Target, a cupin type-2 domain-containing protein from Hyphomonadaceae: MTTILQSEVFMNSPVEEATDLGGGIRRTLLGYDDKILMAKVWFEAEAVGAVHTHPHSQVTYVVSGQFAAEVGGQTQLLGEGGCFFVPSMAPHGVVCVEPGILIDVFSPAREDFLAVEE

Starting nanobody, numbered sequentially along the chain: QVQLVESGGGVVQPGRSLRLSCAASGSKSVKLTIGWYRQAPGKQRELVASIPILEQEINYADSVKGRFTISRDNSKNTMYLQMNSLKPEDTAVYYCYADVLYNNELGYDERDDYWGQGTQVTVSS

In silico complex, binder last:
């Protein structure tokens, strides 16, 4: 199979096109190919991204709001401009303290985000 | 900065039920674990039930499993303890508890325990 999944090189991702993940969380995919994927994620107050693991390396940037982020059993509060790094398979999760937006970047791409689910 | 207020205690007969409520208020912070403890006369305070919100594995003391259920309503900033099939051994002061993460006045993260004032539950004939 040689089909390459790739985003457009320029995009706008308005919130009304975001996928509702439930629990006060919406997500849209931004730029990606098989080697990297960026997602924009909106959180309502108190929404929880439960602790989980995955083989993809992840960096997360707080665009706005305030989050308690847990990585590898350590927890910190992060506001606008805060970041965290998730090594492969490290347990991690977030709880939204003040409504806001995270940018998640994965390498390689999260193939599960690219699958058609409807 | 966080205030926890319990309600719903009282005197009941064995086998009956009570529902405790804990309303939280105060400055912004995140409650990483919420729960209930109890202290019977002459005994040490003991865990009854807790919710670690990031791990989401609810913990119950062995003595209450199957009889008590902890829950929360985020829209009301309130948590609950449903206590069914009450026994005389459940007689105690019940305390609402939160493990809270916040930024202190120096800009560092701090993590502190907050407790309510307690509500009395008495189970007797």
């Amino acid at each position: 199979m040689t089909t390459i999944l790739q985003s457009e090189v320029f995009m706008n991702s308005p919130v009304e096109e975001a996928t509702d993940l439930g629990g006060g969380i919406r997500r849209t995919l931004l730029g990606y190919d098989d080697k990297i994927l960026m997602a924009k994620v909106w959180f309502e107050a108190e929404a929880v991204g439960a602790v989980h693991t995955h083989p993809h390396s992840q960096v997360t940037y707080v665009v706005s709001g305030q989050f308690a982020a847990e990585v590898g059993g350590q927890t910190q509060l992060l506001g606008e401009g805060g970041c965290f790094f998730v090594p492969s398979m490290a347990p991690h999760g977030v709880v939204c303290v003040e409504p806001g937006i995270l940018i998640d970047v994965f390498s390689p791409a999260r193939e599960d985000f690219l699958a058609v689910e409807e | 900065q966080v205030q926890l207020v319990e309600s719903g205690g009282g005197v009941v007969q064995p086998g009956r039920s009570l529902r405790l409520s804990c309303a939280a208020s105060g400055s912004k912070s995140v409650k990483l674990t919420i729960g209930w403890y109890r202290q019977a006369p002459g005994k040490q305070r003991e865990l009854v039930a807790s919710i670690p919100i990031l791990e989401q594995e609810i913990n119950y003391a062995d003595s209450v499993k199957g009889r008590f259920t902890i829950s929360r309503d985020n829209s009301k900033n309130t948590m609950y303890l449903q206590m069914n099939s009450l026994k005389p051994e459940d007689t105690a002061v019940y305390y609402c508890y939160a493990d809270v993460l916040y930024n202190n006045e120096l800009g560092y993260d701090e993590r502190d325990d907050y407790w309510g004032q307690g509500t009395q539950v008495t189970v007797s004939s």

All structures and binding effects described here were predicted by computation, not measured in experiments.

## Mutant 1: position 109

Asp109→Asn, in the binder's CDR3, left computed binding essentially unchanged. Both residues hydrogen-bonded to the backbone of target Leu77, so that bond apparently needed no negative charge. Asparagine also packed against target Gln76 and Leu77, and binder Ile53 reached target Val48, but the starting design remained the running best.

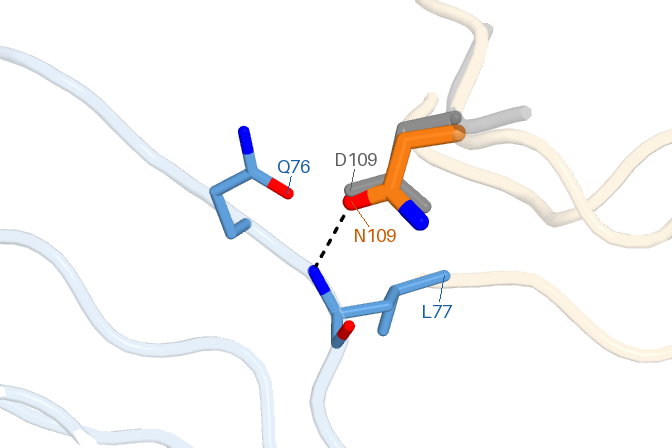
Asp109→Asn beside target Gln76 and Leu77, with the old side chain gray, the new one orange and target residues blue. Each close-up shows one of several predicted models, with close polar atoms joined by dashes; a bond that most other predictions lack is treated as absent in the text.

## Mutant 2: positions 28, 30 and 32

The CDR1 mutations Lys28→Arg, Val30→Thr and Leu32→Ile came out behind in the prediction. Lys28 had formed a salt bridge with target Glu98, Val30 had rested against target Ala68 and Val97, and Leu32 against target Thr75. The mutant could not be placed reliably, leaving the cause unresolved.

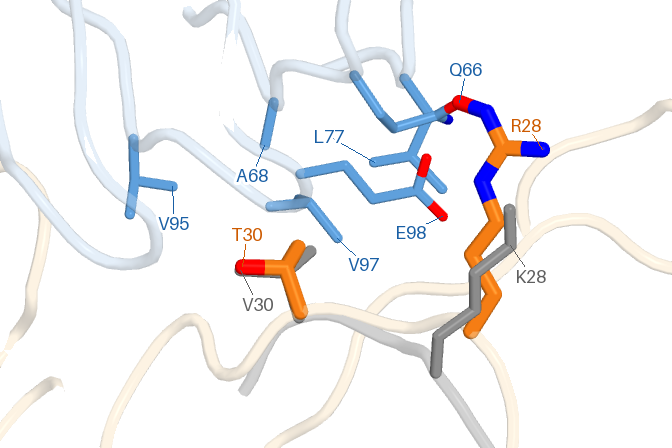
Val30→Thr and Lys28→Arg near target Ala68, Val97 and Glu98.

## Mutant 3: position 56

Gln56→Ile, in CDR2, underperformed in silico. The glutamine had only grazed target Val48 and Ala50, and the mutant gave no dependable complex, so the contacts did not explain the loss.

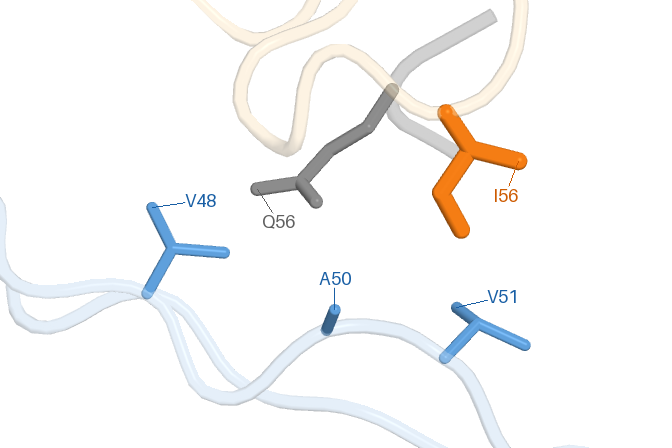
Gln56→Ile laid onto the earlier design's pose, near target Val48, Ala50 and Val51.

## Mutant 4: positions 29, 54 and 102

With Ser29→Lys, Leu54→Phe and Tyr102→Asp, one in each CDR, computed binding went down. Ser29 and Tyr102 had made little or no contact, whereas Leu54 had shared a backbone hydrogen bond with target Val51 and nestled against Glu70, Gly93, Val94 and Val95. Phenylalanine may have been too bulky there, but it was not tested alone and the mutant's placement was uncertain.

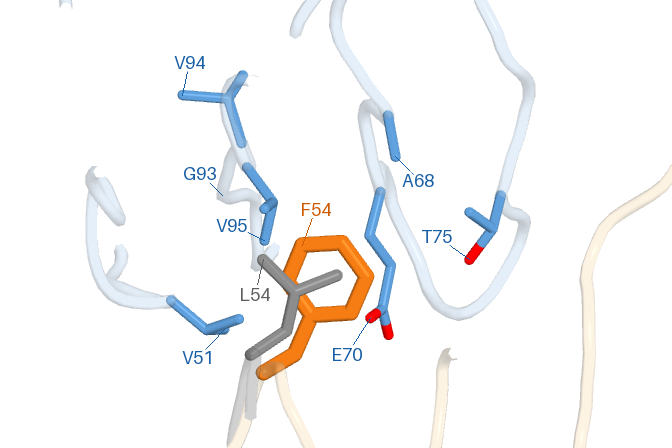
Leu54→Phe among target Val51, Glu70, Gly93, Val94 and Val95.

## Mutant 5: position 54

Leu54→Ile made a poorer predicted binder. No trustworthy binding arrangement emerged. Since isoleucine matches leucine in size but branches closer to the backbone, the patch around target Val94 and Val95 seemed sensitive to side-chain shape.

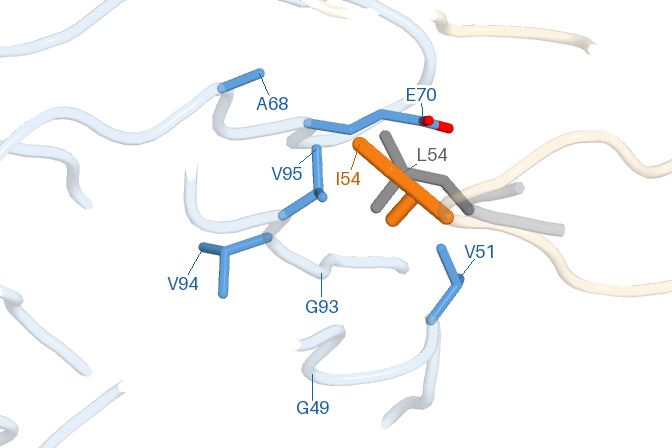
Leu54→Ile among target Val51, Gly93, Val94 and Val95.

## Mutant 6: positions 32, 56 and 101

Leu32→His in CDR1, Gln56→Leu in CDR2 and Leu101→Phe in CDR3 were together computed to be strongly unfavorable. The original leucines had covered the target strand from Thr75 to Leu77. Rigid rings may have fitted it badly, although without a reliable structure no single mutation could be blamed.

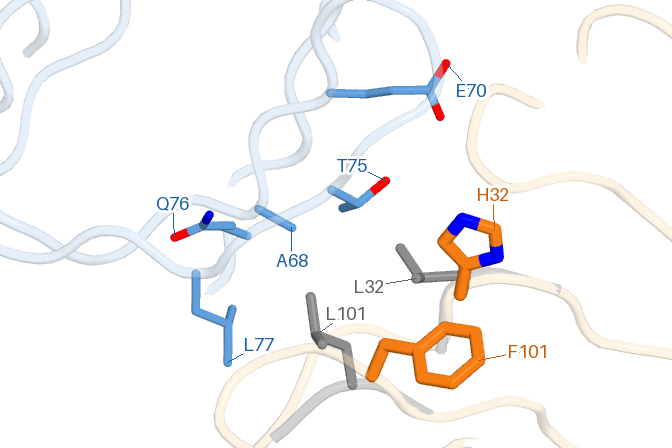
Leu101→Phe and Leu32→His laid onto the earlier design's pose, near target Thr75, Gln76 and Leu77.

## Mutant 7: positions 103 and 109

Asn103→Tyr with Asp109→Asn, both in CDR3, outperformed the starting design in silico and became the running best. Where Asn103 had merely brushed target Leu77, tyrosine packed against it and hydrogen-bonded to its backbone and to target Gln66. Asn109 kept the bond to the Leu77 backbone and added one to target Gln76. Because Asp109→Asn alone had been neutral, the gain probably came from tyrosine's ring and longer reach, perhaps in cooperation with Asn109.

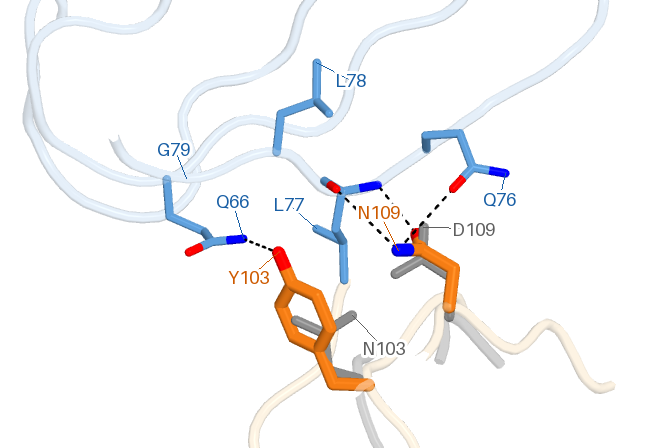
Asp109→Asn and Asn103→Tyr beside target Gln66, Gln76 and Leu77.

## Mutant 8: position 109

Asn109→Gln came out behind the running best in the prediction. Glutamine preserved the packing and the bond to the backbone of target Leu77 but lost the hydrogen bond to target Gln76. Its extra methylene plausibly carried the amide out of position.

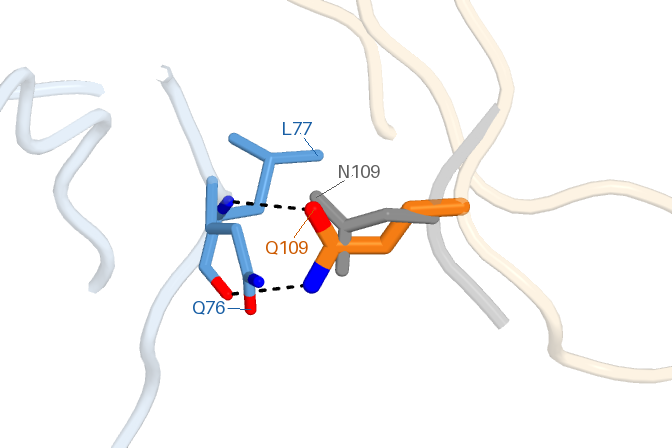
Asn109→Gln beside target Gln76 and Leu77.

## Mutant 9: positions 30, 55 and 56

Val30→Ala in CDR1, with Glu55→Arg and Gln56→Ile in CDR2, gave a better predicted binder, and all three were carried forward. Glu55 had sat near the similarly negative target Glu70; arginine formed a salt bridge with it and packed against target Val51.

Other contacts thinned. Ala30 only skimmed target Ala68 and Val97, Ile56 lost the glutamine's contact with target Val48, Leu54 left target Gly93, and framework Asn74 lost a hydrogen bond to target Glu46. Turning repulsion into attraction was the likeliest benefit, though no mutant isolated it.

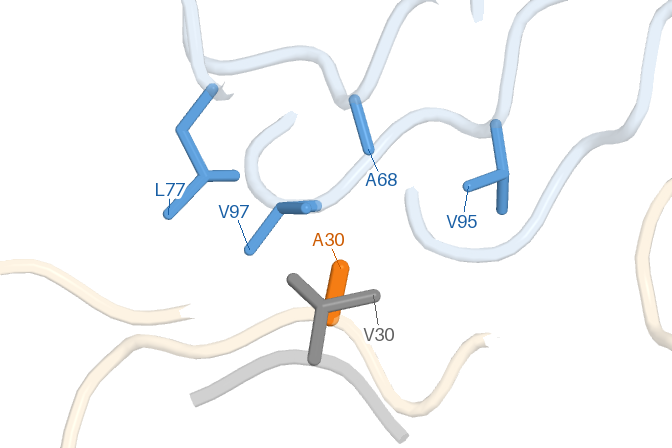
Val30→Ala near target Ala68, Leu77, Val95 and Val97.

## Mutant 10: position 54

Leu54→Ser sent computed binding down. Serine lost the backbone hydrogen bond to target Val51 and the packing against Val94 and Val95, while neighboring Arg55 lost its hold on target Val51 and Glu70. A new bond from Tyr103 to the backbone of target Gly79 did not compensate. Leucine's nonpolar bulk appeared to seat this part of CDR2.

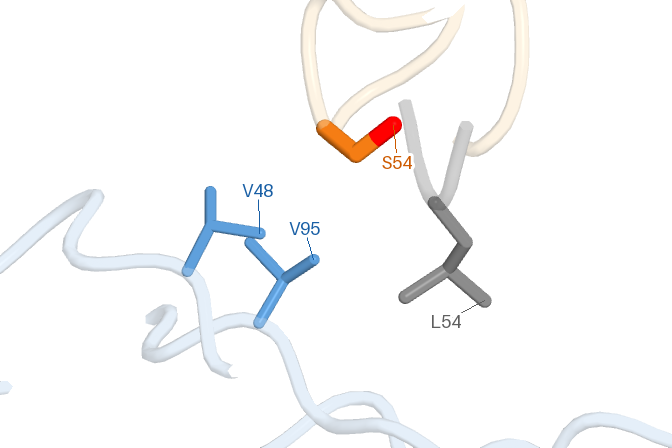
Leu54→Ser near target Val48 and Val95, with the old binder laid onto the new pose.

## Mutant 11: positions 109 and 111

The CDR3 pair Asn109→Arg and Arg111→Ile underperformed by a wide margin in silico. Asn109 had fitted against target Gln76 and Leu77, while Arg111 had scarcely reached target Thr75. The mutant's orientation was unresolved, but a long arginine may have been unable to reproduce asparagine's close fit.

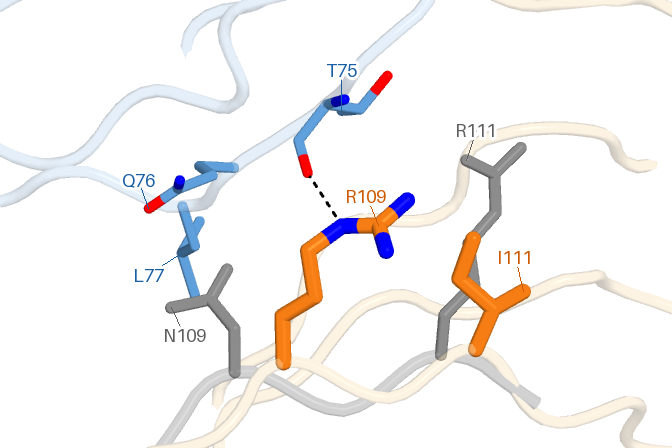
Asn109→Arg and Arg111→Ile near target Thr75, Gln76 and Leu77.

## Mutant 12: positions 54, 55 and 101

With Leu54→Ser, Arg55→Ser and Leu101→Val, computed binding dropped sharply. The mutations shortened side chains that had engaged, respectively, target Val94 and Val95, Val51 and Glu70, and Thr75 through Leu77. No credible complex was obtained; lost packing and charge pairing across CDR2 and CDR3 was a reasonable inference.

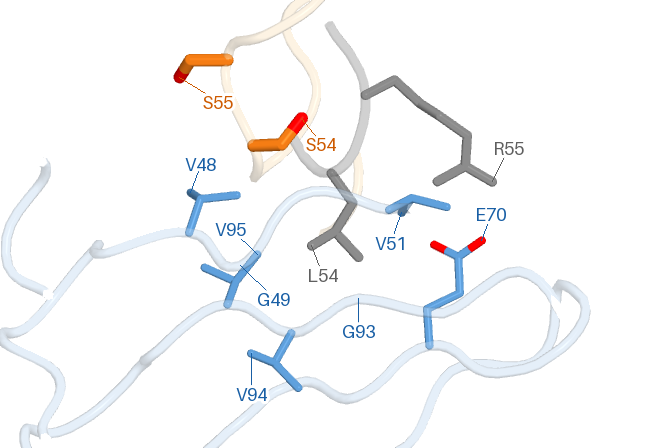
Leu54→Ser and Arg55→Ser near target Val51, Glu70, Val94 and Val95.

## Mutant 13: positions 55, 103 and 109

Arg55→Glu, Tyr103→Asn and Asn109→Asp, all returns to starting residues, came out far behind in the prediction. Glu55 again faced the like charge of target Glu70, Asn103 lost the hydrogen bond to target Gln66 and most of the packing, and Asp109 still bonded to target Leu77 but no longer packed against it. A new salt bridge from binder Lys31 to target Glu46 was not enough. The result supported the three replaced residues as a group.

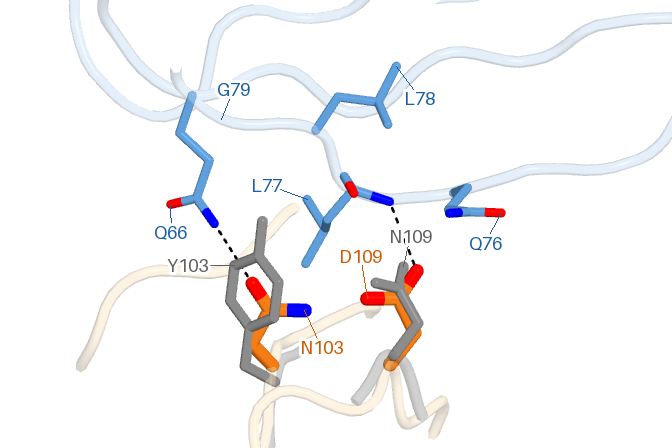
Asn109→Asp and Tyr103→Asn beside target Gln66, Gln76 and Leu77.

## Mutant 14: positions 29, 102 and 109

Ser29→Trp, Tyr102→Leu and Asn109→Leu produced a much poorer predicted binder. Ser29 and Tyr102 had lain at the fringe, by target Val97 and Leu77 respectively. A leucine side chain cannot make Asn109's hydrogen bond to the Leu77 backbone, which may have contributed, though the mutant's contacts could not be established.

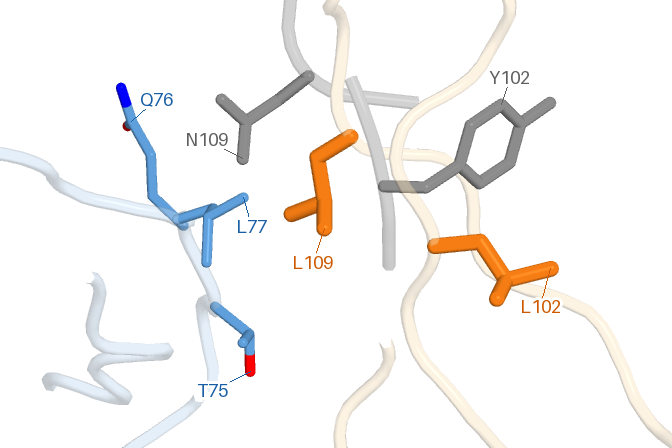
Asn109→Leu and Tyr102→Leu near target Thr75, Gln76 and Leu77.

## Mutant 15: positions 28 and 54

Lys28→His with Leu54→Gln was computed to be highly unfavorable. His28 hydrogen-bonded to target Glu98, where lysine had packed. Gln54 retained leucine's contacts with target Val51, Val94 and Val95 and added a bond to the backbone of Ala68. These contacts did not explain the loss; burying a polar amide or removing a positive charge near Glu98 might have been costly.

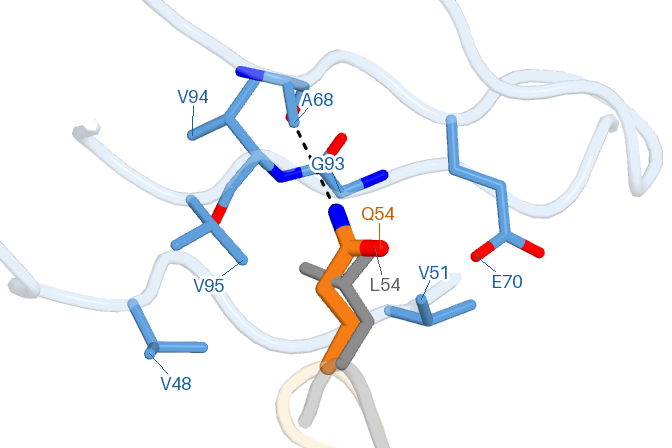
Leu54→Gln among target Val51, Ala68, Val94 and Val95.

## Mutant 16: position 52

Pro52→Asp, in CDR2, came out ahead in the prediction and became the running best. Neither residue made lasting contact with the target, but Ile56 now packed against target Val48 and Ala50, and Leu54 regained target Gly93. The effect was presumably indirect: releasing proline's backbone constraint may have let the loop settle closer.

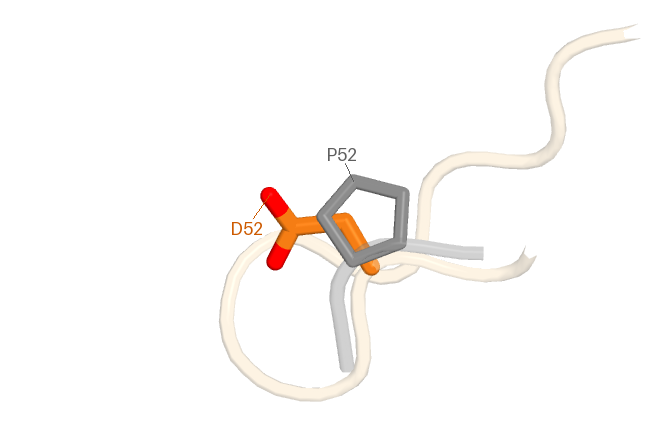
Pro52→Asp, with no target residue close enough to be drawn.

## Mutant 17: positions 29, 103 and 109

Ser29→Glu, Tyr103→Thr and Asn109→His underperformed heavily in silico. Position 29 stayed peripheral. Thr103 lost the hydrogen bonds and packing with target Gln66 and Leu77, while His109 still leaned on Leu77 but bonded to neither it nor target Gln76. Losing this CDR3 hydrogen-bond network probably accounted for much of the decline.

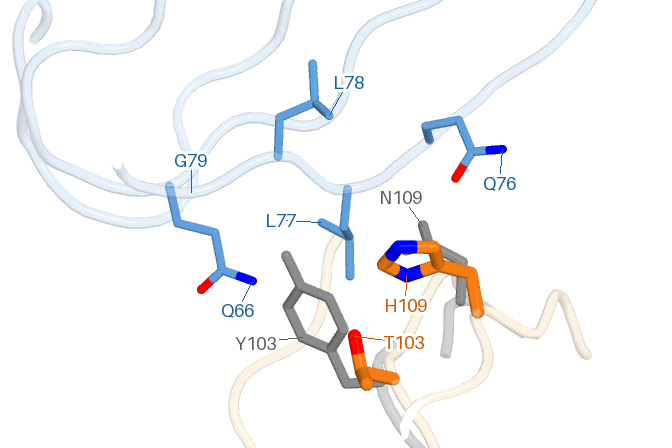
Tyr103→Thr and Asn109→His beside target Gln66, Gln76 and Leu77.

## Final design and target preferences

The best design overall was mutant 16, a far better predicted binder than the start, with a confidently modelled interface. It carried Val30→Ala, Pro52→Asp, Glu55→Arg, Gln56→Ile, Asn103→Tyr and Asp109→Asn.

Final sequence: QVQLVESGGGVVQPGRSLRLSCAASGSKSAKLTIGWYRQAPGKQRELVASIDILRIEINYADSVKGRFTISRDNSKNTMYLQMNSLKPEDTAVYYCYADVLYYNELGYNERDDYWGQGTQVTVSS

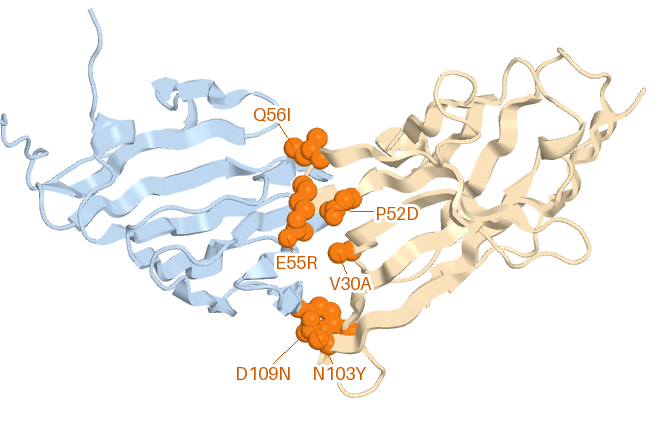
The final complex, with the target pale blue, the binder pale orange and side chains that differ from the start as orange spheres.

In CDR2, the predictions favored leucine at 54, lying against target Gly93 through Val95 with its backbone bonded to Val51, next to a positive arginine at 55 facing target Glu70. Ile53 and Ile56 added nonpolar packing, the latter once aspartate had replaced Pro52.

In CDR3, they favored tyrosine at 103 and a short amide at 109, both hydrogen-bonding to the backbone of target Leu77 and reaching Gln66 and Gln76 respectively. Binder Leu32 and Leu101 covered the same strand, while Lys28 and framework Arg72 paired with target Glu98 and Glu46.

The predictions argued against isoleucine or serine at 54 and glutamine at 109. With less certainty, because the mutations came in groups, they also disfavored other replacements at those positions, rings at 32 and 101, small side chains at 103, and a negative charge facing target Glu70.